The target is a bacterial HTH marR-type domain-containing protein.

Target sequence: MFDRCLYFNTTALARALEKEWARAFKPFGLTPPQAFMLRVVLTRPGLLQSELAQALSISRSTATRTLDGLQRLGLLERKGTEHDGRESAIEPTSQGRALHSALDAASGEVTRRLKKAMSTEQFEETVAGVKKARTILE

Starting minibinder sequence: DPEVEAAVRTIDDDGADDDDRQTALMRIGLRLIGEVADTAPEADRSELADRLMTFHRTNSRADMRELIRIMGSGSLAAALAFIRRVQ

Co-folded model of the target and the binder:
């Protein structure tokens, strides 16, 4: 029906992708937003909460809720920075660090399955096209 | 230990699916990783996390139950030794 509509196709795709990554991260007890936030912090420890929200392209309030969940799970912690007064640097815990390779493997398994279903070439073209469109609209 | 017993109940529940059992294993595994974070090598903590990703696919419910109890005892070395033997 809406075959040529970018909005319709990308939002439908986003919902389908959410289901795939939710299944992949369920064994960890993590939602996809939580898992991706943890992976950003594992790659770049010490980001401020505002920088983390920016890196994930989410609102500050969404970042706060996601971060609170990860802190309750013992996977991230807030470290005070004295210069900001109210904004903490975000660090992984030992528990969080222990999950890094397993999280990457779980996400990679979904990607590998998608590449098999689409072909590697089609997968890469799709990601590149979406990334280009997102960059133009930002 | 109420968390270990809850996890074992999940393993033993015929109504639980593979995702439920995997989540139960992972929660006890995460708890162990946290308990030993200051004393155990990072490589061993990472190995436990990685191995737990696939344990439910390759091992029986009896193995899952035993692994949960070993992890509940607080010994990462014993947990890895068991995993390496049965997986």
């Amino acid at each position: 029906m809406f075959d040529r509509c970018l909005y319709f196709n990308t939002t439908a795709l986003a919902r389908a992708l959410e289901k795939e990554w939710a299944r992949a991260f369920k064994p960890f007890g993590l939602t996809p937003p939580q898992a991706f936030m943890l992976r950003v912090v594992l790659t770049r420890p010490g980001l401020l909460q505002s920088e983390l929200a920016q890196a994930l392209s989410i609102s500050r309030s969404t970042a706060t809720r996601t971060l609170d969940g990860l802190q309750r799970l013992g996977l991230l912690e807030r470290k005070g920075t004295e210069h900001d007064g109210r904004e903490s640097a975000i660090e992984p815990t030992s528990q969080g660090r222990a999950l890094h390779s397993a999280l990457d493997a779980a996400s990679g398994e979904v990607t590998r399955r998608l590449k098999k279903a689409m072909s590697t070439e089609q997968f890469e073209e799709t990601v590149a096209g979406v990334k280009k469109a997102r960059t133009i609209l930002e | 230990d109420p968390e270990v017993e809850a996890a074992v109940r999940t393993i033993d529940d015929d109504g639980a699916d593979d995702d439920d059992r995997q989540t139960a294993l992972m929660r006890i595994g995460l708890r162990l990783i946290g308990e030993v974070a200051d004393t155990a090598p990072e490589a061993d903590r990472s190995e436990l996390a990685d191995r737990l990703m696939t344990f439910h696919r390759t091992n029986s419910r009896a193995d899952m139950r035993e692994l949960i109890r070993i992890m509940g005892s607080g010994s990462l070395a014993a947990a890895l030794a068991f995993i390496r033997r049965v997986q």

All structures and binding effects described here are computed, and however plausible they seem, none has been measured.

The first design makes the change Thr23→Ile in the binder's second helix, where threonine only grazes the target's Lys26 and Pro27. It ranks better than the start and becomes the reference, the design against which the next is judged. Ile23 rests against target Gly29, and binder Met26 moves from target Pro27 to Leu99. A slightly larger, nonpolar side chain probably covers this surface more fully.

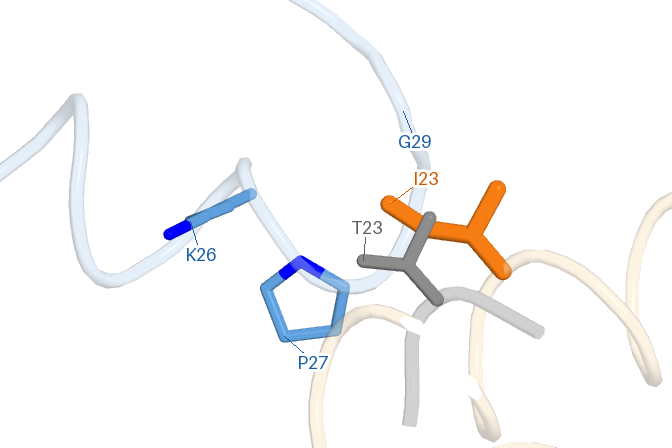
Thr23→Ile near target Lys26, Pro27 and Gly29, with the old side chain gray, the new one orange and target residues blue. The close-ups each come from a single predicted structure, whose polar contacts are dashed; the text goes by what most predictions agree on, which may be fewer bonds.

Leu30→Lys replaces a second-helix leucine that touches target Gln95 and Leu99. The design ranks worse. The binder shifts, and the lysine lies against target Phe28, hydrogen-bonding to its backbone. That bond may not repay the cost of bringing a charge onto a hydrophobic patch.

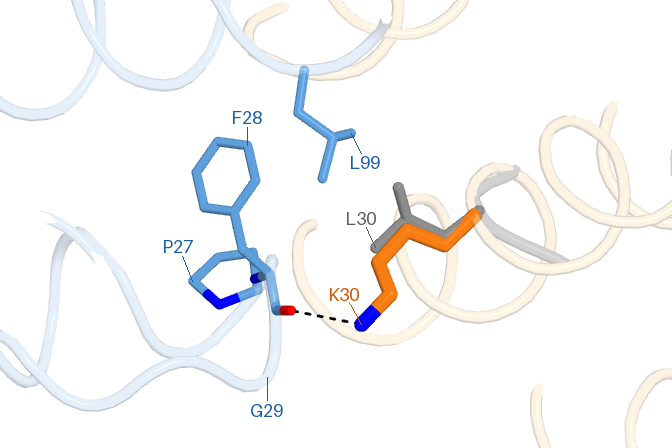
Leu30→Lys near target Phe28 and Leu99, with the old binder laid onto the new pose.

Binder Met26, in contact with target Leu99, is next: Met26→Phe. Binding is predicted to be weaker. The ring meets target Pro27 and Phe28, but binder Asp19 loses its salt bridge to target Lys26, and binder Ile23 leaves target Gly29. A rigid ring may fit only by disturbing its neighbors.

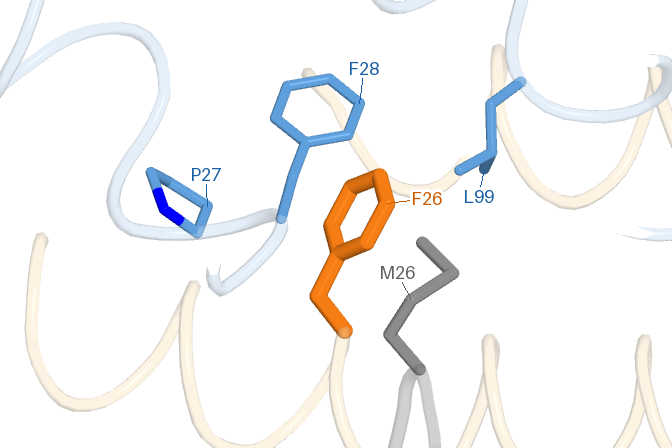
Met26→Phe beside target Pro27, Phe28 and Leu99.

Ile23→Tyr puts an aromatic side chain where isoleucine meets target Gly29. This ranks far worse, and the binder can no longer be placed reliably. Tyrosine is probably too bulky so near the target's backbone.

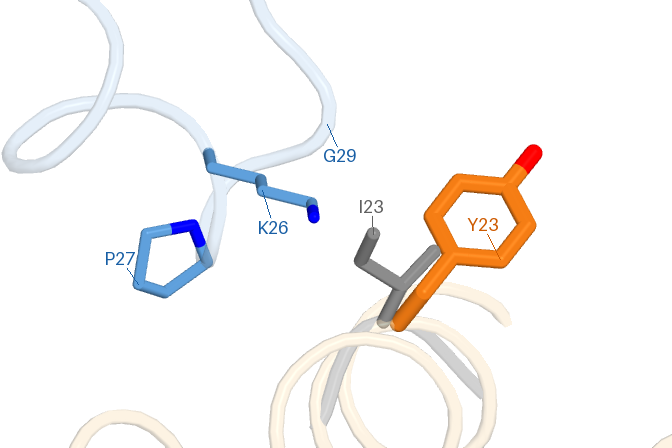
Ile23→Tyr laid onto the earlier pose, near target Lys26, Pro27 and Gly29.

In the binder's third helix, Met53→Phe alters a residue that leans on target Phe28. The ranking is essentially unchanged, so methionine stays. The ring keeps that contact and adds target Ala102, while binder Met26 loses target Leu99. Gains and losses may simply cancel.

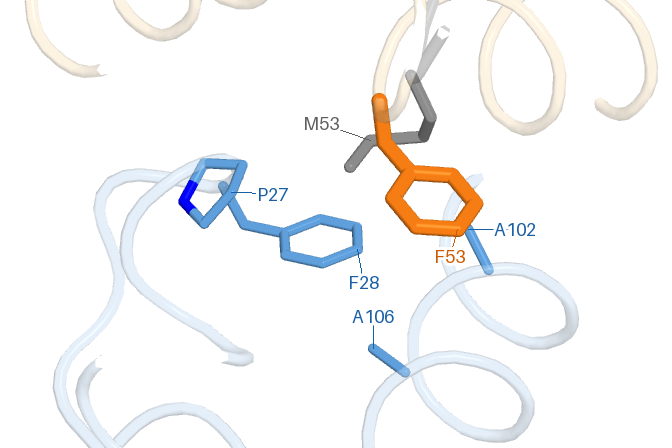
Met53→Phe with target Phe28, Ala102 and Ala106.

Leu30→Thr shortens the side chain that reaches target Gln95 and Leu99. The change is expected to hurt badly, and no dependable binding arrangement emerges. Threonine offers less hydrophobic surface and suits helices less well than leucine, and either could matter.

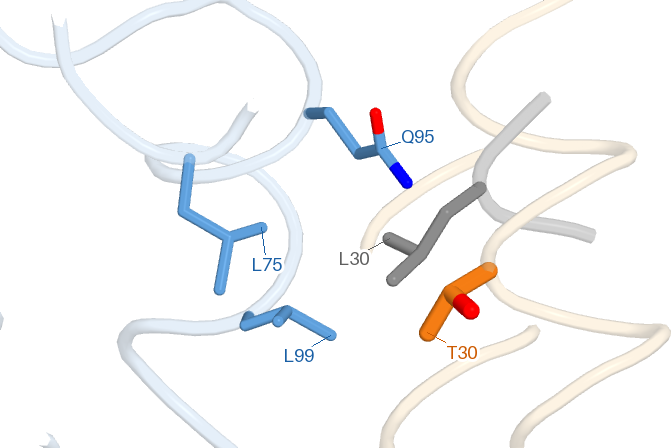
Leu30→Thr with target Leu75, Gln95 and Leu99.

Gly34→Arg adds a long, charged side chain where the second helix just brushes target Gln95. The design ranks far worse, with its position on the target uncertain. There may be too little room here for arginine.

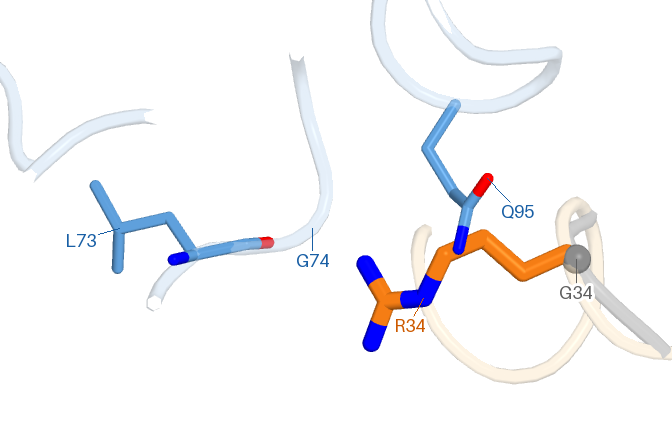
Gly34→Arg laid onto the earlier pose, near target Leu73, Gly74 and Gln95.

Val8→Ile lies in the binder's first helix, where valine makes no lasting contact with the target. The design ranks better, and Ile8 joins Ile23 in the reference. Isoleucine makes no lasting contact either, so the interface does not explain the gain.

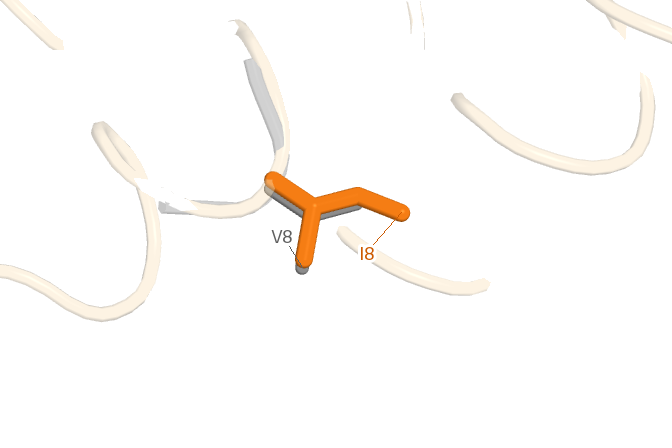
Val8→Ile, with no target residue close enough to be drawn.

With Ile8 in place, Ile23→Thr restores the original residue where isoleucine touches target Gly29. Predicted binding is much weaker. Threonine again only skims target Lys26 and Pro27, while binder Met26 and Ile33 lose target Leu99 and Ser94, respectively. The isoleucine seems to help seat the whole second helix.

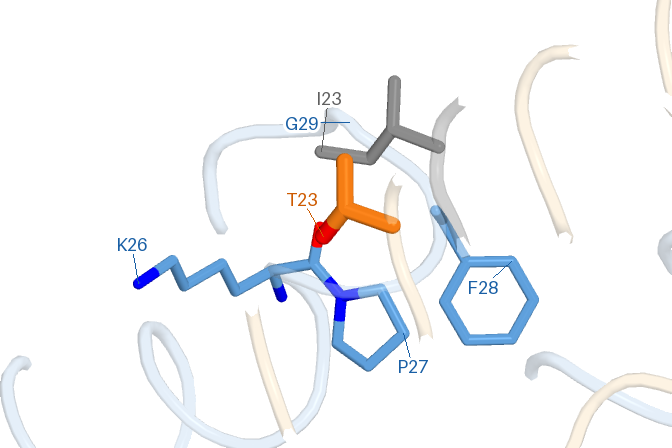
Ile23→Thr beside target Lys26, Pro27, Phe28 and Gly29.

Arg45→Met replaces a third-helix arginine that hydrogen-bonds to target Ser94 and sits near target Arg97. The design ranks far better and becomes the reference. Methionine settles against target Ser94 and Ala98. The binder also shifts: its Asp19 forms a salt bridge with target Arg23, its Ile23 moves to target Lys26 and Pro27, and its Met26 to target Pro27 and Phe28. Relieving repulsion between positive charges, while adding nonpolar contact, likely outweighs the lost hydrogen bond.

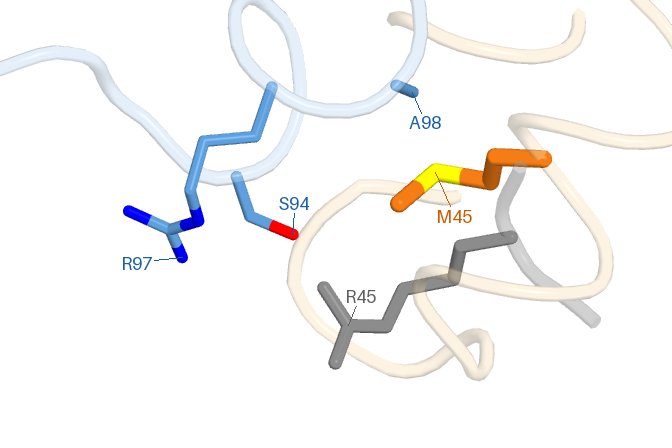
Arg45→Met with target Ser94, Arg97 and Ala98.

Met45→His exchanges the side chain now lying against target Ser94 and Ala98 for a ring. This is expected to hurt greatly. Histidine makes only glancing contact with target Ala98, which suggests that removing the positive charge is not enough and that methionine's flexible, nonpolar reach matters too.

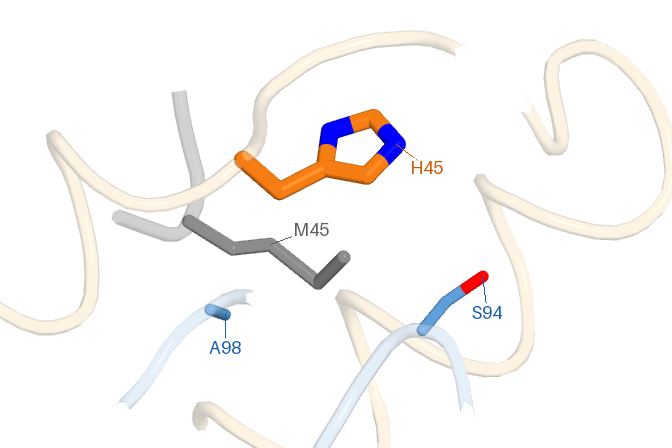
Met45→His beside target Ser94 and Ala98.

Ile23→Ser places a small polar residue where isoleucine covers target Lys26 and Pro27. The design ranks worse. Serine hardly reaches either, and binder Met45 loses target Ser94. Like threonine, it probably supplies too little nonpolar surface.

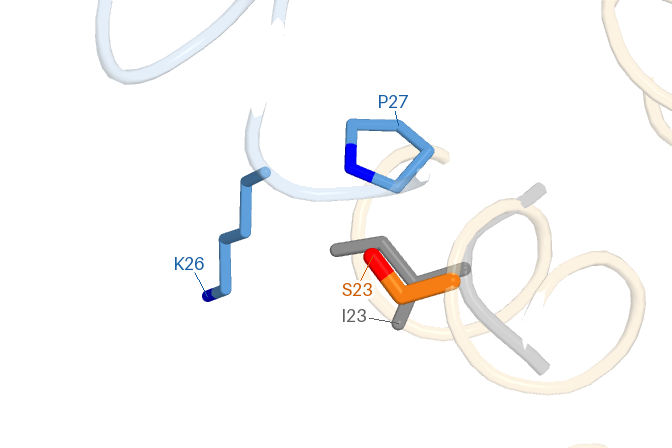
Ile23→Ser beside target Lys26 and Pro27.

Met26→Phe returns in the shifted arrangement, where methionine touches target Pro27 and Phe28. This time the design is predicted to bind far more weakly, and it has no trustworthy placement. In both settings, methionine's flexibility appears to suit the site better than a ring does.

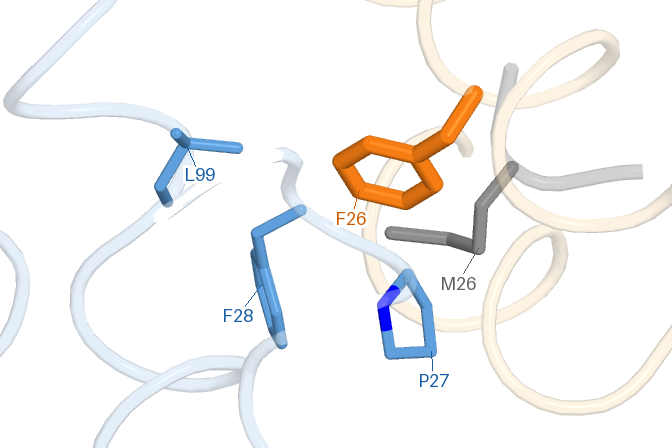
Met26→Phe with target Pro27, Phe28 and Leu99.

Leu30→Tyr enlarges a residue that now contacts target Phe28 and Leu99. It ranks far worse. Tyrosine keeps both partners, and binder Met53 even gains target Ala102 and Ala106, so the contacts do not account for the drop. Touching more of the target need not mean fitting it better.

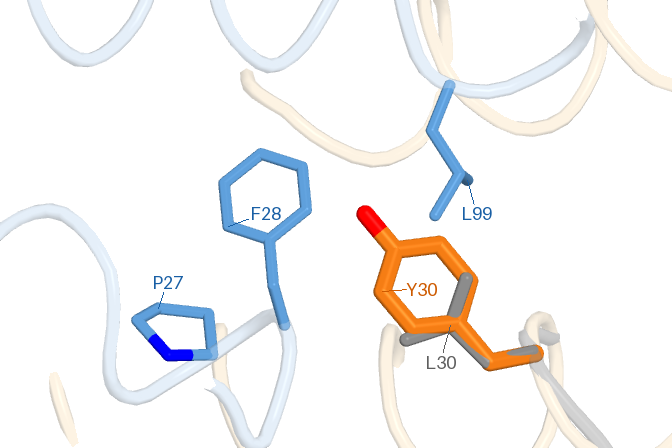
Leu30→Tyr near target Pro27, Phe28 and Leu99.

Ile23→Phe offers a larger hydrophobic group at the contact with target Lys26 and Pro27. Much weaker binding is predicted, with no convincing docked position. Since phenylalanine fares as tyrosine did, the ring's bulk is a likelier obstacle than tyrosine's hydroxyl.

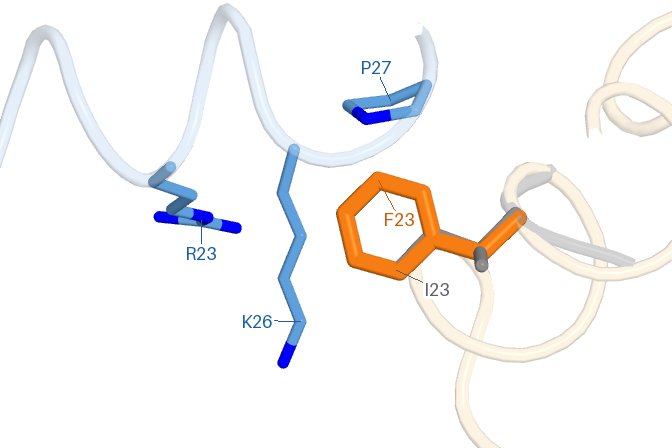
Ile23→Phe laid onto the earlier pose, near target Arg23, Lys26 and Pro27.

Ala37→Gly trims a second-helix residue that lightly touches target Ser94 and Gln95. The design ranks far worse. Glycine still grazes target Ser94, but binder Met26 loses target Pro27 and Phe28, and the salt bridge to target Arg23 disappears. Glycine may loosen the helix, which would explain such distant effects.

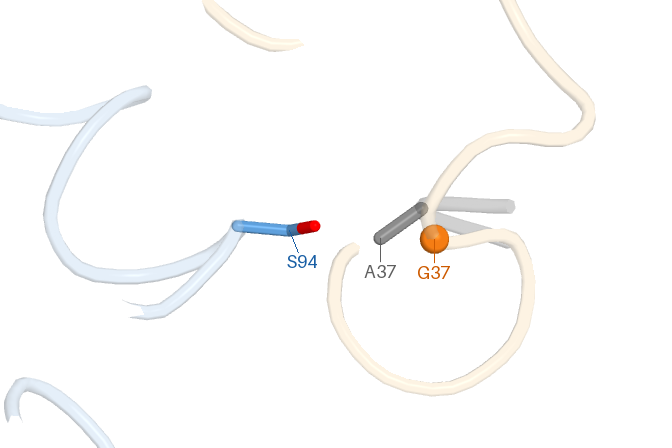
Ala37→Gly near target Ser94, with the old binder laid onto the new pose.

Ala49→Met extends a third-helix residue in faint contact with target Ala98, Leu99 and Ala102. The change is expected to hurt severely. Methionine reaches target Leu99, but binder Met45 and Ser46 come away from target Ala98, and binder Glu42 no longer lies against target Arg97. The longer side chain may act as a wedge.

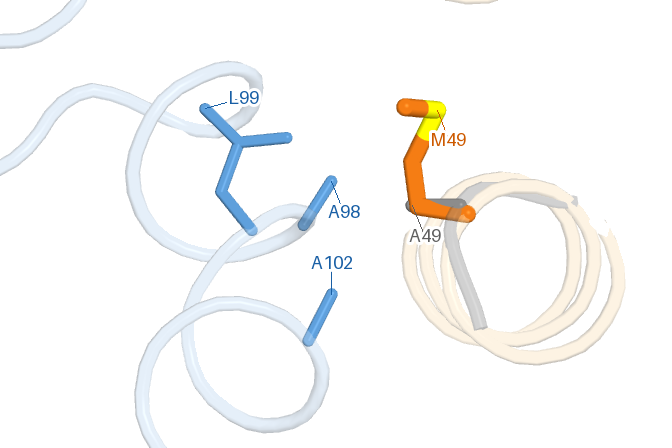
Ala49→Met among target Ala98, Leu99 and Ala102.

Glu42→Asp keeps the charge of a third-helix residue that hydrogen-bonds to target Ser94 and lies along target Arg97, forming a salt bridge with it. The design ranks far worse. Aspartate scarcely reaches that arginine, and binder Asp19, Ile23 and Met26 return to their earlier partners. Being one carbon shorter probably keeps it from anchoring the shifted arrangement.

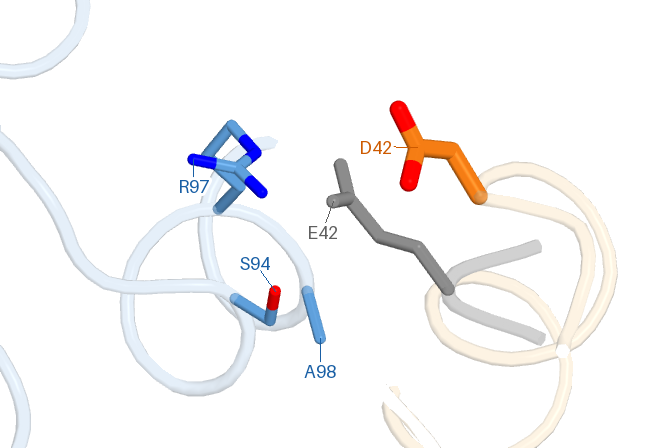
Glu42→Asp with target Ser94, Arg97 and Ala98.

The best design overall carries Val8→Ile, Thr23→Ile and Arg45→Met. It ranks far better than the start, and its interface is predicted with confidence.

Final sequence: DPEVEAAIRTIDDDGADDDDRQIALMRIGLRLIGEVADTAPEADMSELADRLMTFHRTNSRADMRELIRIMGSGSLAAALAFIRRVQ

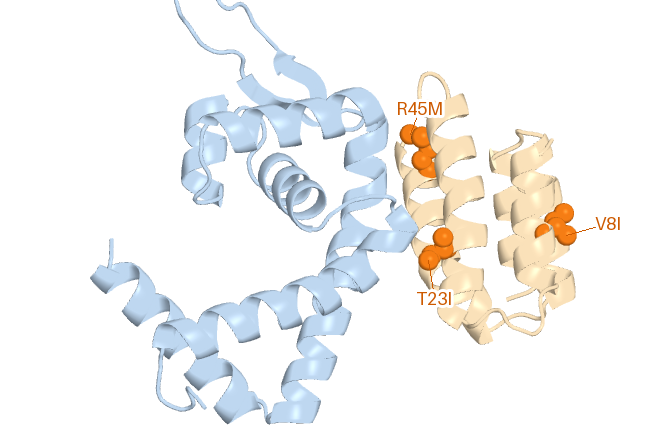
The final complex, with the target pale blue, the binder pale orange and the side chains that differ from the start as orange spheres.

Against this target, the predictions favor medium-sized nonpolar side chains along the binder's second helix: Ile23 on target Lys26 and Pro27, Met26 on target Pro27 and Phe28, and Leu30 on target Phe28 and Leu99. Binder Met53 also meets target Phe28, and phenylalanine does about as well there. Near target Ser94, Arg97 and Ala98, they favor a full-length glutamate at binder position 42 and an uncharged, flexible methionine at 45. Binder Asp19 pairs with target Arg23, and binder Asp50 hydrogen-bonds to target Ser101 and the Ala102 backbone, though neither aspartate is varied. Binder Ile8 is favored for reasons the contacts leave open.

On the binder, the predictions argue against aromatic rings at 23, 26 and 30, small polar residues at 23 and 30, lysine at 30, and arginine or histidine at 45. They also favor keeping Gly34 and Ala49 small and retaining Ala37 over glycine, even though these residues make little contact with the target.